# Fitting a helical minibinder to a Weissella sigma factor

A binder for a mostly helical surface has to cover nonpolar side chains of very different shapes without cutting nearby charged groups off from water. This was the problem posed by a site on a sigma-70 family RNA polymerase sigma factor from Weissella, where leucines, isoleucines and aromatic rings lay among polar residues. A 72-residue minibinder met the site with two helices.

The target sequence: MDVKQAELIIRAQAGDEQAFEQIFMQFEGLVWKMYSQQRVRPQPNDWQQECRVVLHKTLRLLRNQAWAALTIYYQRSLQTHVVQLWRNEYRVLDMQVPILKETVAPYEVKQAVAPYEPTVNEWLTIIIEWYLTLPGKERELAYLLIQGYGMAEAAKAINRSRSWCYGVRRKWQLFYNDEIRKH

The starting binder: DEEELEELMMYIIFFVIGRALGIVKLIKLQREMEDEEAREMMRELIERLIERMKRRLRRRIREYEEMMRRLQ

Here is the predicted structure of the unmutated complex.
Amino acid sequence: MDVKQAELIIRAQAGDEQAFEQIFMQFEGLVWKMYSQQRVRPQPNDWQQECRVVLHKTLRLLRNQAWAALTIYYQRSLQTHVVQLWRNEYRVLDMQVPILKETVAPYEVKQAVAPYEPTVNEWLTIIIEWYLTLPGKERELAYLLIQGYGMAEAAKAINRSRSWCYGVRRKWQLFYNDEIRKH
Amino acid sequence: DEEELEELMMYIIFFVIGRALGIVKLIKLQREMEDEEAREMMRELIERLIERMKRRLRRRIREYEEMMRRLQ
């Protein structure tokens, strides 16, 4: 453990803002890497402030004043924070389920090219209903993968093993092969 | 070939859900607009996005069905 790095962590935990900013600057690469990986990006200044709030929380809870420990917990906390942001957004969207079912899946009003297109609407209905009926952790995993997260990062974000996540993905593939091949 | 079929299916699923979630965000924005003319323009945009999504989905379904026939 680098003695100067441990001292910096201890100073930041004690409220030294210069120490805190020095730590944040050393994580700036990670912060912007995670920003670039998000498909729906917040404003850059808002993202930076959120990452500072997460760092402050991480430092307050950190027991092992080693840089390696800080790095692991901060990265994990940032991933969890991103998941919590989408969960809040998703809960609001989930309250709008009638919009999704009534507007997106079966939209056929004046603009239908033919009176009925059962294949496209059937696929839309099956896929949307599948997504909305996923158990909580499975739906969170699906959402993260849709947003472009890798499996390892998604598994950490939802606090599940990689093995569990790959098993869930295999279950989705088998389900869809069965459901879609019937049609 | 079987693996390609499964990859296309997962692509279709994720494409649909990703677009649907984006459209729901636009619908929420549209409902919060105070300007009636802006709300109508947004409604027309949402309708065009839904139709574009359906056209792309139709194309991918044809690809999937063609792959299914080749595996027979």

Each trial made one or two replacements in the current lead, the best design up to that point. All structures and effects on binding came from computation rather than measurement.

## The aliphatic stretch and the Trp172 patch

Trial 1 made Ile23→Val/Glu47→Leu, in binder helices 1 and 2 respectively. Neither original residue touched the target consistently. Under these replacements, the interface was predicted to become weaker, and they were dropped. The binder sat differently, with Val23 against target Leu93 and Leu47 against target Val97, Leu100 and Lys101. The new nonpolar contacts may have come at the expense of a better overall fit.

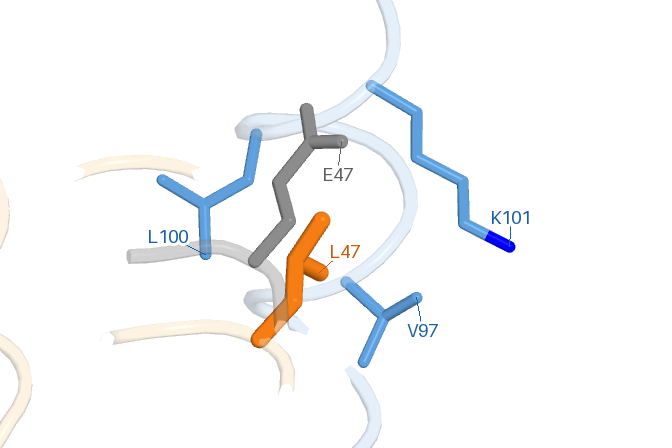
Glu47→Leu beside target Val97, Leu100 and Lys101 (blue), with the old side chain gray, the new one orange and the old binder overlaid on the new pose. These views use one predicted model apiece and draw its polar contacts as dashes; the description keeps to bonds found in a majority of the models.

Trial 2 introduced Phe14→Met in helix 1, where the ring had rested on target Leu145, Ile146 and Trp172. The calculation placed this variant below the current lead. Methionine kept the aliphatic partners but lost Trp172, suggesting that a flexible chain could not stand in for the broad aromatic face.

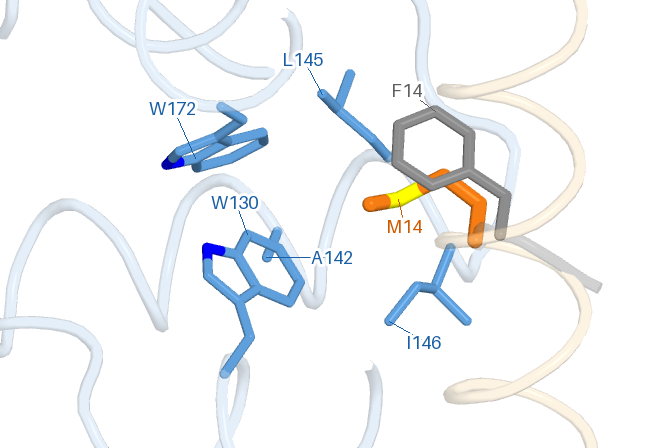
Phe14→Met among target Trp130, Leu145, Ile146 and Trp172.

Trial 3 combined Val24→Thr/Glu47→Gln. Binder Val24 had touched target Leu93 and Leu100, while Glu47 had no regular partner. When the pair was introduced, predicted binding was greatly weakened, and the binder could not be placed reliably. Threonine resembles valine in shape but would have put a hydroxyl against the leucines, a plausible cost that could not be separated from the effect of Gln47.

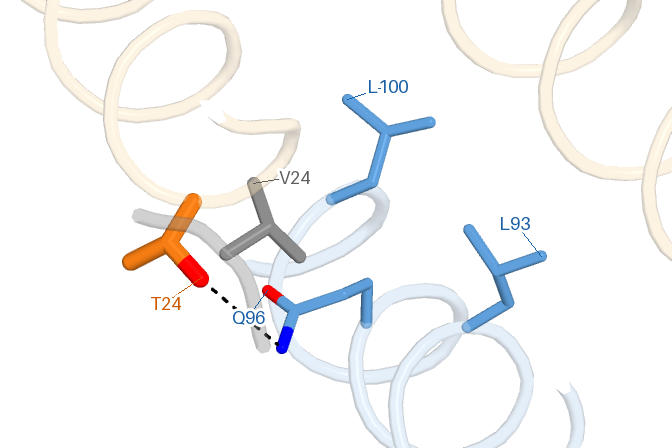
Val24→Thr near target Leu93, Gln96 and Leu100.

## Helix 2 and the Trp123 region

Trial 4 made Ile50→Val, shortening a helix 2 side chain that lay against target Thr103 and Tyr107. The modelled interface became neither clearly stronger nor weaker, so the lead kept isoleucine. Valine still reached Tyr107 and exchanged Thr103 for target Val104, so this region apparently accommodated the smaller residue.

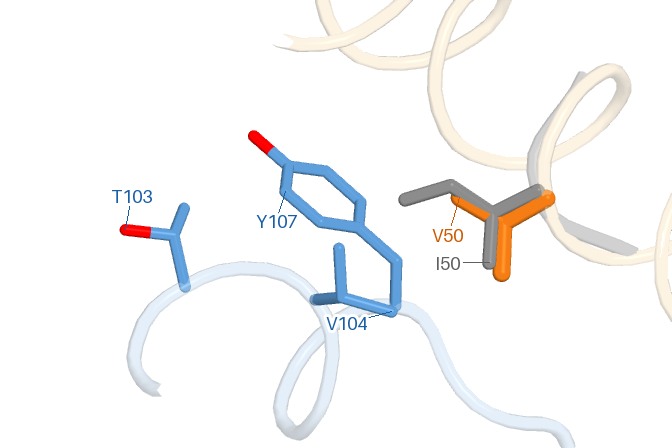
Ile50→Val beside target Thr103, Val104 and Tyr107.

Trial 5 tested Ile12→Ser in helix 1, at a contact with target Trp123. The prediction put it far below the current lead, with no dependable bound arrangement. Small, polar serine probably left uncovered the part of the indole ring that isoleucine had shielded from water.

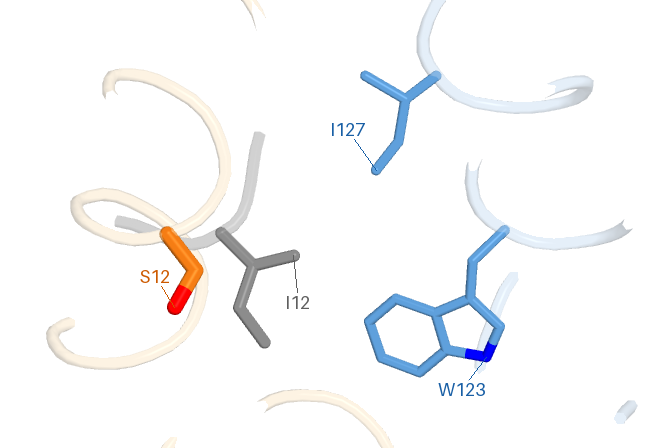
Ile12→Ser near target Trp123 and Ile127, with the variant overlaid on the earlier pose.

Trial 6 made Arg62→Leu at a helix 2 position lacking any persistent target contact. With leucine introduced, predicted binding improved, and the variant became the current lead. Leu62 also stayed clear of the target, while binder Val24 and Lys28 lost contact with target Leu93 and Val92, respectively. The contacts did not explain the gain, though an effect on the binder's own fold or charge was possible.

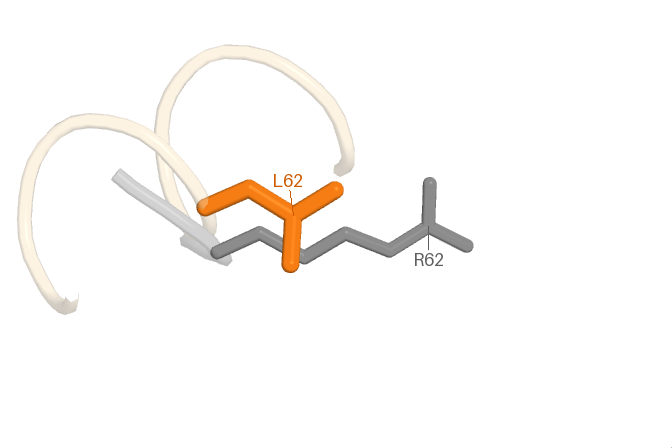
Arg62→Leu, with no target residue near enough to be drawn.

## The middle of each helix

Trial 7 placed Phe14→Leu at the contact with target Leu145, Ile146 and Trp172. Under this replacement, the interface was predicted to become much weaker. The binder shifted, and Leu14 retained only Ile146. As with methionine, hydrophobicity alone seemed insufficient without the reach and flat shape of the ring.

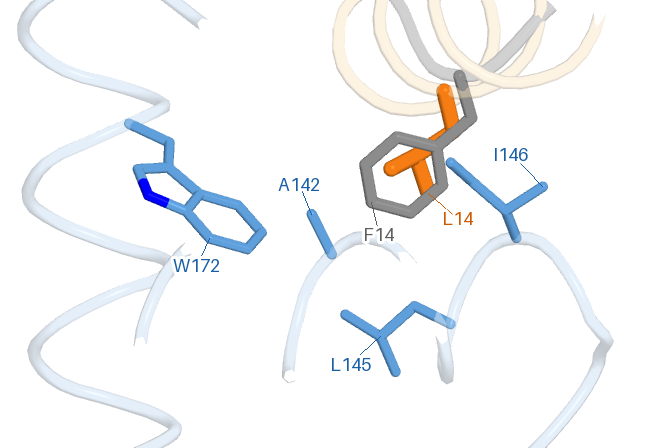
Phe14→Leu among target Ala142, Leu145, Ile146 and Trp172.

Trial 8 paired Gly18→Trp/Arg31→Phe in helix 1. Gly18 had only grazed target Ile146, and Arg31 had lain against target Ile99. The computed result fell far below the current lead, and no binding position could be trusted. Tryptophan may have crowded a space that suited glycine, although the replacement of arginine could also have contributed.

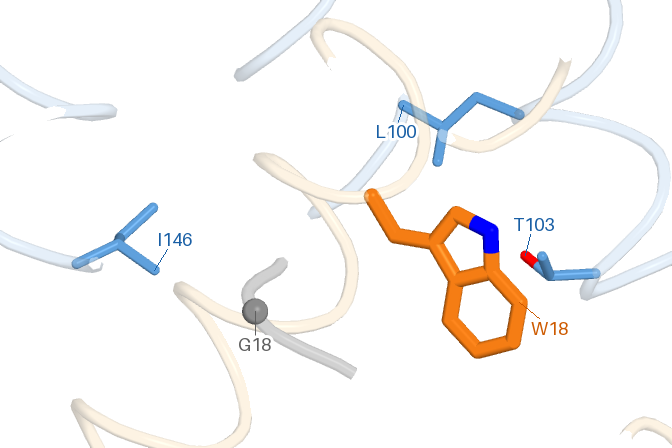
Gly18→Trp near target Leu100, Thr103 and Ile146, with the variant overlaid on the earlier pose.

Trial 9 reversed a helix 2 charge with Lys54→Glu. The lysine had touched target Tyr107, Val120 and Leu124 and formed a hydrogen bond to Asn121. When glutamate was introduced, predicted binding weakened sharply, leaving the complex poorly defined. The shorter side chain probably could not reproduce lysine's packing and hydrogen-bond donation, and nearby target glutamates may have repelled it.

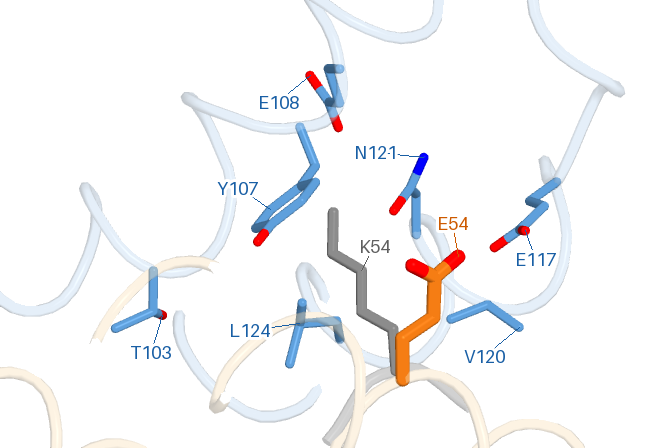
Lys54→Glu among target Tyr107, Glu108, Glu117, Val120, Asn121 and Leu124, with the variant overlaid on the earlier pose.

## The surface around Ile127 and Trp130

Trial 10 made Ile13→Met in helix 1, against target Ile127, Trp130 and Tyr176. The interface was predicted to become stronger, and Met13 joined Leu62 in the current lead. Methionine kept the same partners, while binder Met10 gained target Trp172 and binder Ile17 gained target Trp130. An unbranched chain may have let its neighbors settle more closely among the rings.

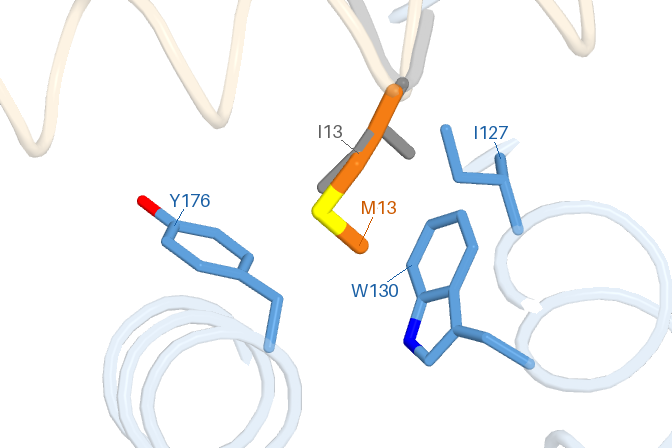
Ile13→Met beside target Ile127, Trp130 and Tyr176.

Trial 11 repeated Phe14→Leu, now next to Met13, with the phenylalanine still contacting target Leu145, Ile146 and Trp172. The calculation ranked it far below the current lead. The binder moved, Leu14 had no lasting partner, and binder Met9 lost target Trp123 and Ile180. A salt bridge from binder Glu2 to target Arg181 also disappeared, suggesting that the ring helped position much of helix 1.

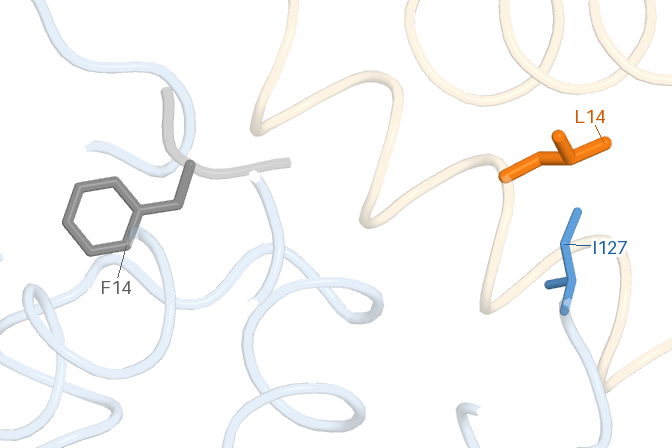
Phe14→Leu near target Ile127, with the old binder overlaid on the new pose.

Trial 12 combined Val16→Thr/Ile27→Met in helix 1. Val16 had met target Leu124 and Ile127, and Ile27 had met target Ile99 and Thr103. When both were introduced, expected binding was much weakened, and no convincing placement emerged. Burying a hydroxyl at position 16 was a plausible penalty, but neither replacement was tested alone.

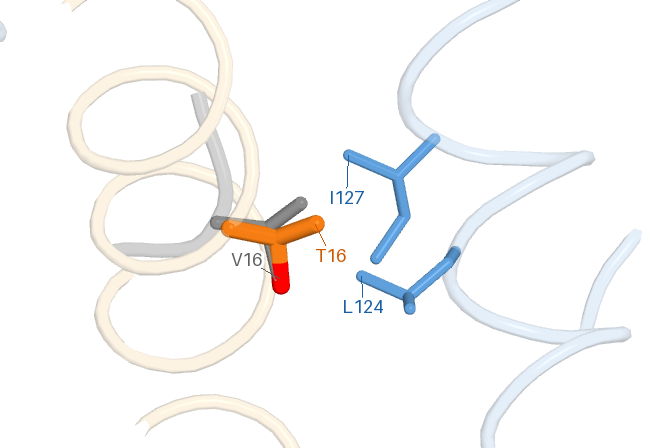
Val16→Thr beside target Leu124 and Ile127, with the variant overlaid on the earlier pose.

## Along the target's C-terminal helix

Trial 13 made Val24→Arg/Tyr64→Phe. Binder Val24 now touched target Gln96 and Leu100, while Tyr64, in helix 2, touched target Trp123 and Ile180. Under this pair, the modelled interface became far weaker and its geometry uncertain. A long, charged arginine may have fitted poorly in valine's place, although this trial could not assign the loss to either replacement.

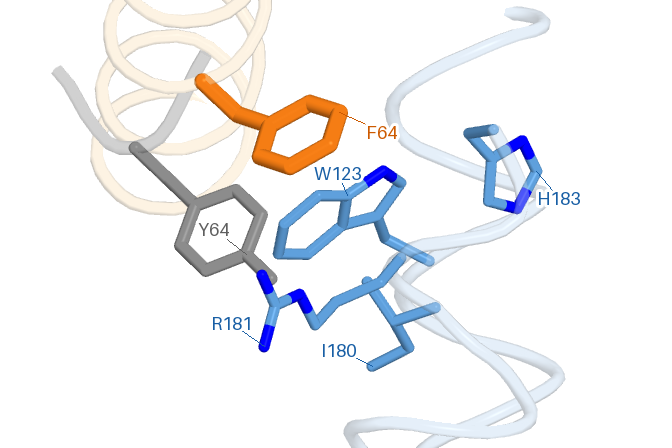
Tyr64→Phe near target Trp123, Ile180 and Arg181, with the variant overlaid on the earlier pose.

Trial 14 tested Met10→Ile/Ala20→Arg in helix 1. Met10 had contacted target Arg169, Trp172, Gln173 and Tyr176, whereas Ala20 had just brushed target Leu100. The prediction placed the pair far below the current lead, without a reliable binding mode. Arginine may have forced bulk and charge into a tight nonpolar space, or isoleucine's branch near the backbone may have suited position 10 poorly.

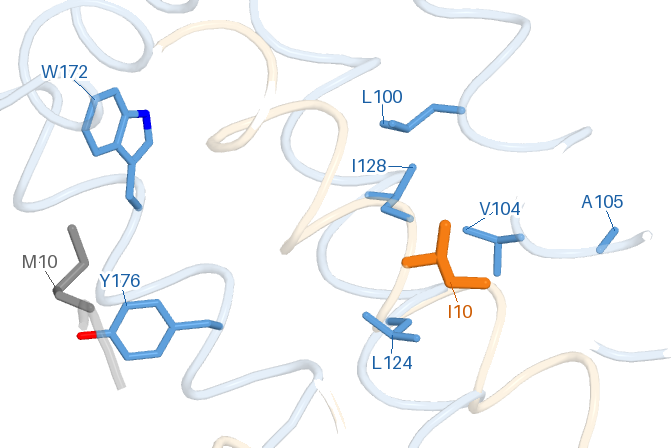
Met10→Ile with target residues including Trp172 and Tyr176, the variant overlaid on the earlier pose.

Trial 15 combined Met10→Leu/Tyr64→Phe. The methionine had lain against target Arg169, Trp172, Gln173 and Tyr176, and the tyrosine against target Trp123 and Ile180. When the pair was introduced, predicted binding improved, and both were carried forward. Leu10 kept all of methionine's partners except Tyr176, which Phe64 now touched along with Trp123. Binder Glu7 gained a hydrogen bond to target Gln173, binder Glu6 reached target Leu174, and binder Met13 traded target Tyr176 for Trp172.

This repacking probably underlay the gain, though neither replacement could be credited alone. The acceptance of Phe64 here also pointed toward Arg24 as the difficulty in trial 13.

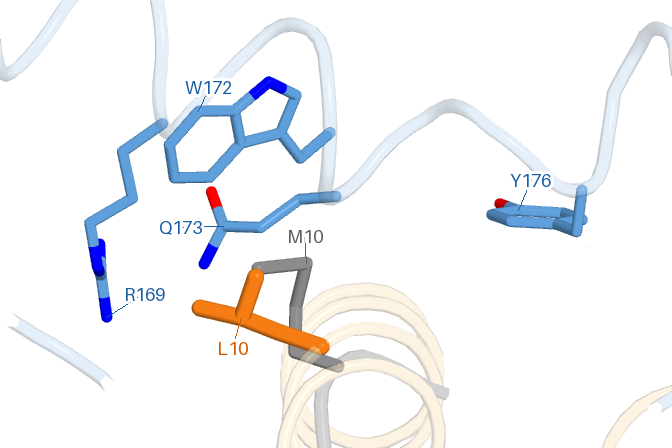
Met10→Leu among target Arg169, Trp172, Gln173 and Tyr176.

Trial 16 made Met13→Leu, where methionine now touched target Ile127, Trp130, Trp172 and Phe175. The interface was predicted to become much weaker, and Met13 stayed. Leucine kept Ile127 and Trp130 but met Tyr176 instead of Trp172 and Phe175, and the new contacts of binder Glu6 and Glu7 vanished. Both branched residues had fared worse than methionine, suggesting that this position suited a slender, flexible chain.

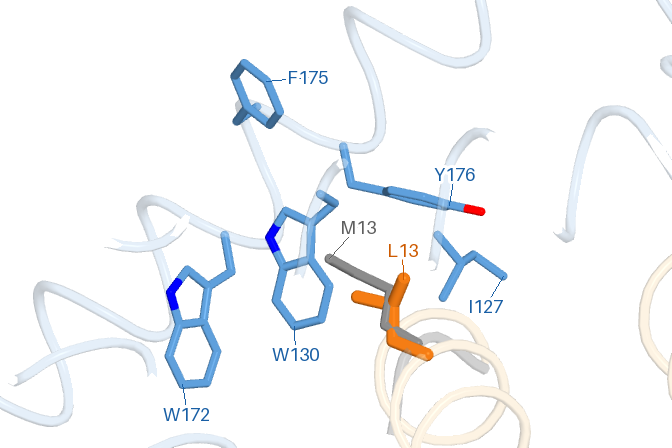
Met13→Leu among target Ile127, Trp130, Trp172, Phe175 and Tyr176.

## The whole interface

The best design came from trial 15 and carried Met10→Leu/Ile13→Met/Arg62→Leu/Tyr64→Phe. It was predicted to bind far better than the start, with a confidently modelled interface.

Its sequence: DEEELEELMLYIMFFVIGRALGIVKLIKLQREMEDEEAREMMRELIERLIERMKRRLRRRILEFEEMMRRLQ

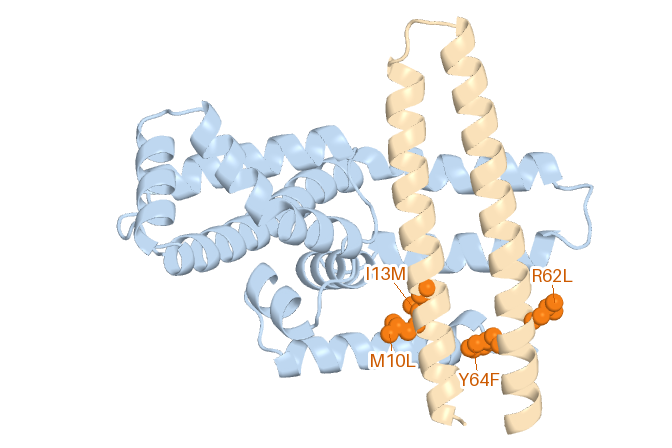
The final complex, with the target pale blue, the binder pale orange and side chains that differ from the start shown as orange spheres.

The predictions favored a closely fitted nonpolar face on binder helix 1. Single replacements supported an aromatic ring at position 14 against target Leu145, Ile146 and Trp172, an unbranched methionine at 13 beside target Trp130, and a hydrophobic residue at 12 over target Trp123. On helix 2, they favored lysine over glutamate at 54, near target Asn121, and accepted isoleucine or valine at 50. Binder Leu10 and Phe64 were favored as a pair, and Leu62 for reasons the contacts did not reveal.

The clearest predicted liabilities were loss of the ring at binder position 14, branching at 13, a small polar residue at 12 and negative charge at 54. Less certainly, since the evidence came from paired replacements, the predictions favored keeping positions 16 and 24 nonpolar and positions 18 and 20 small.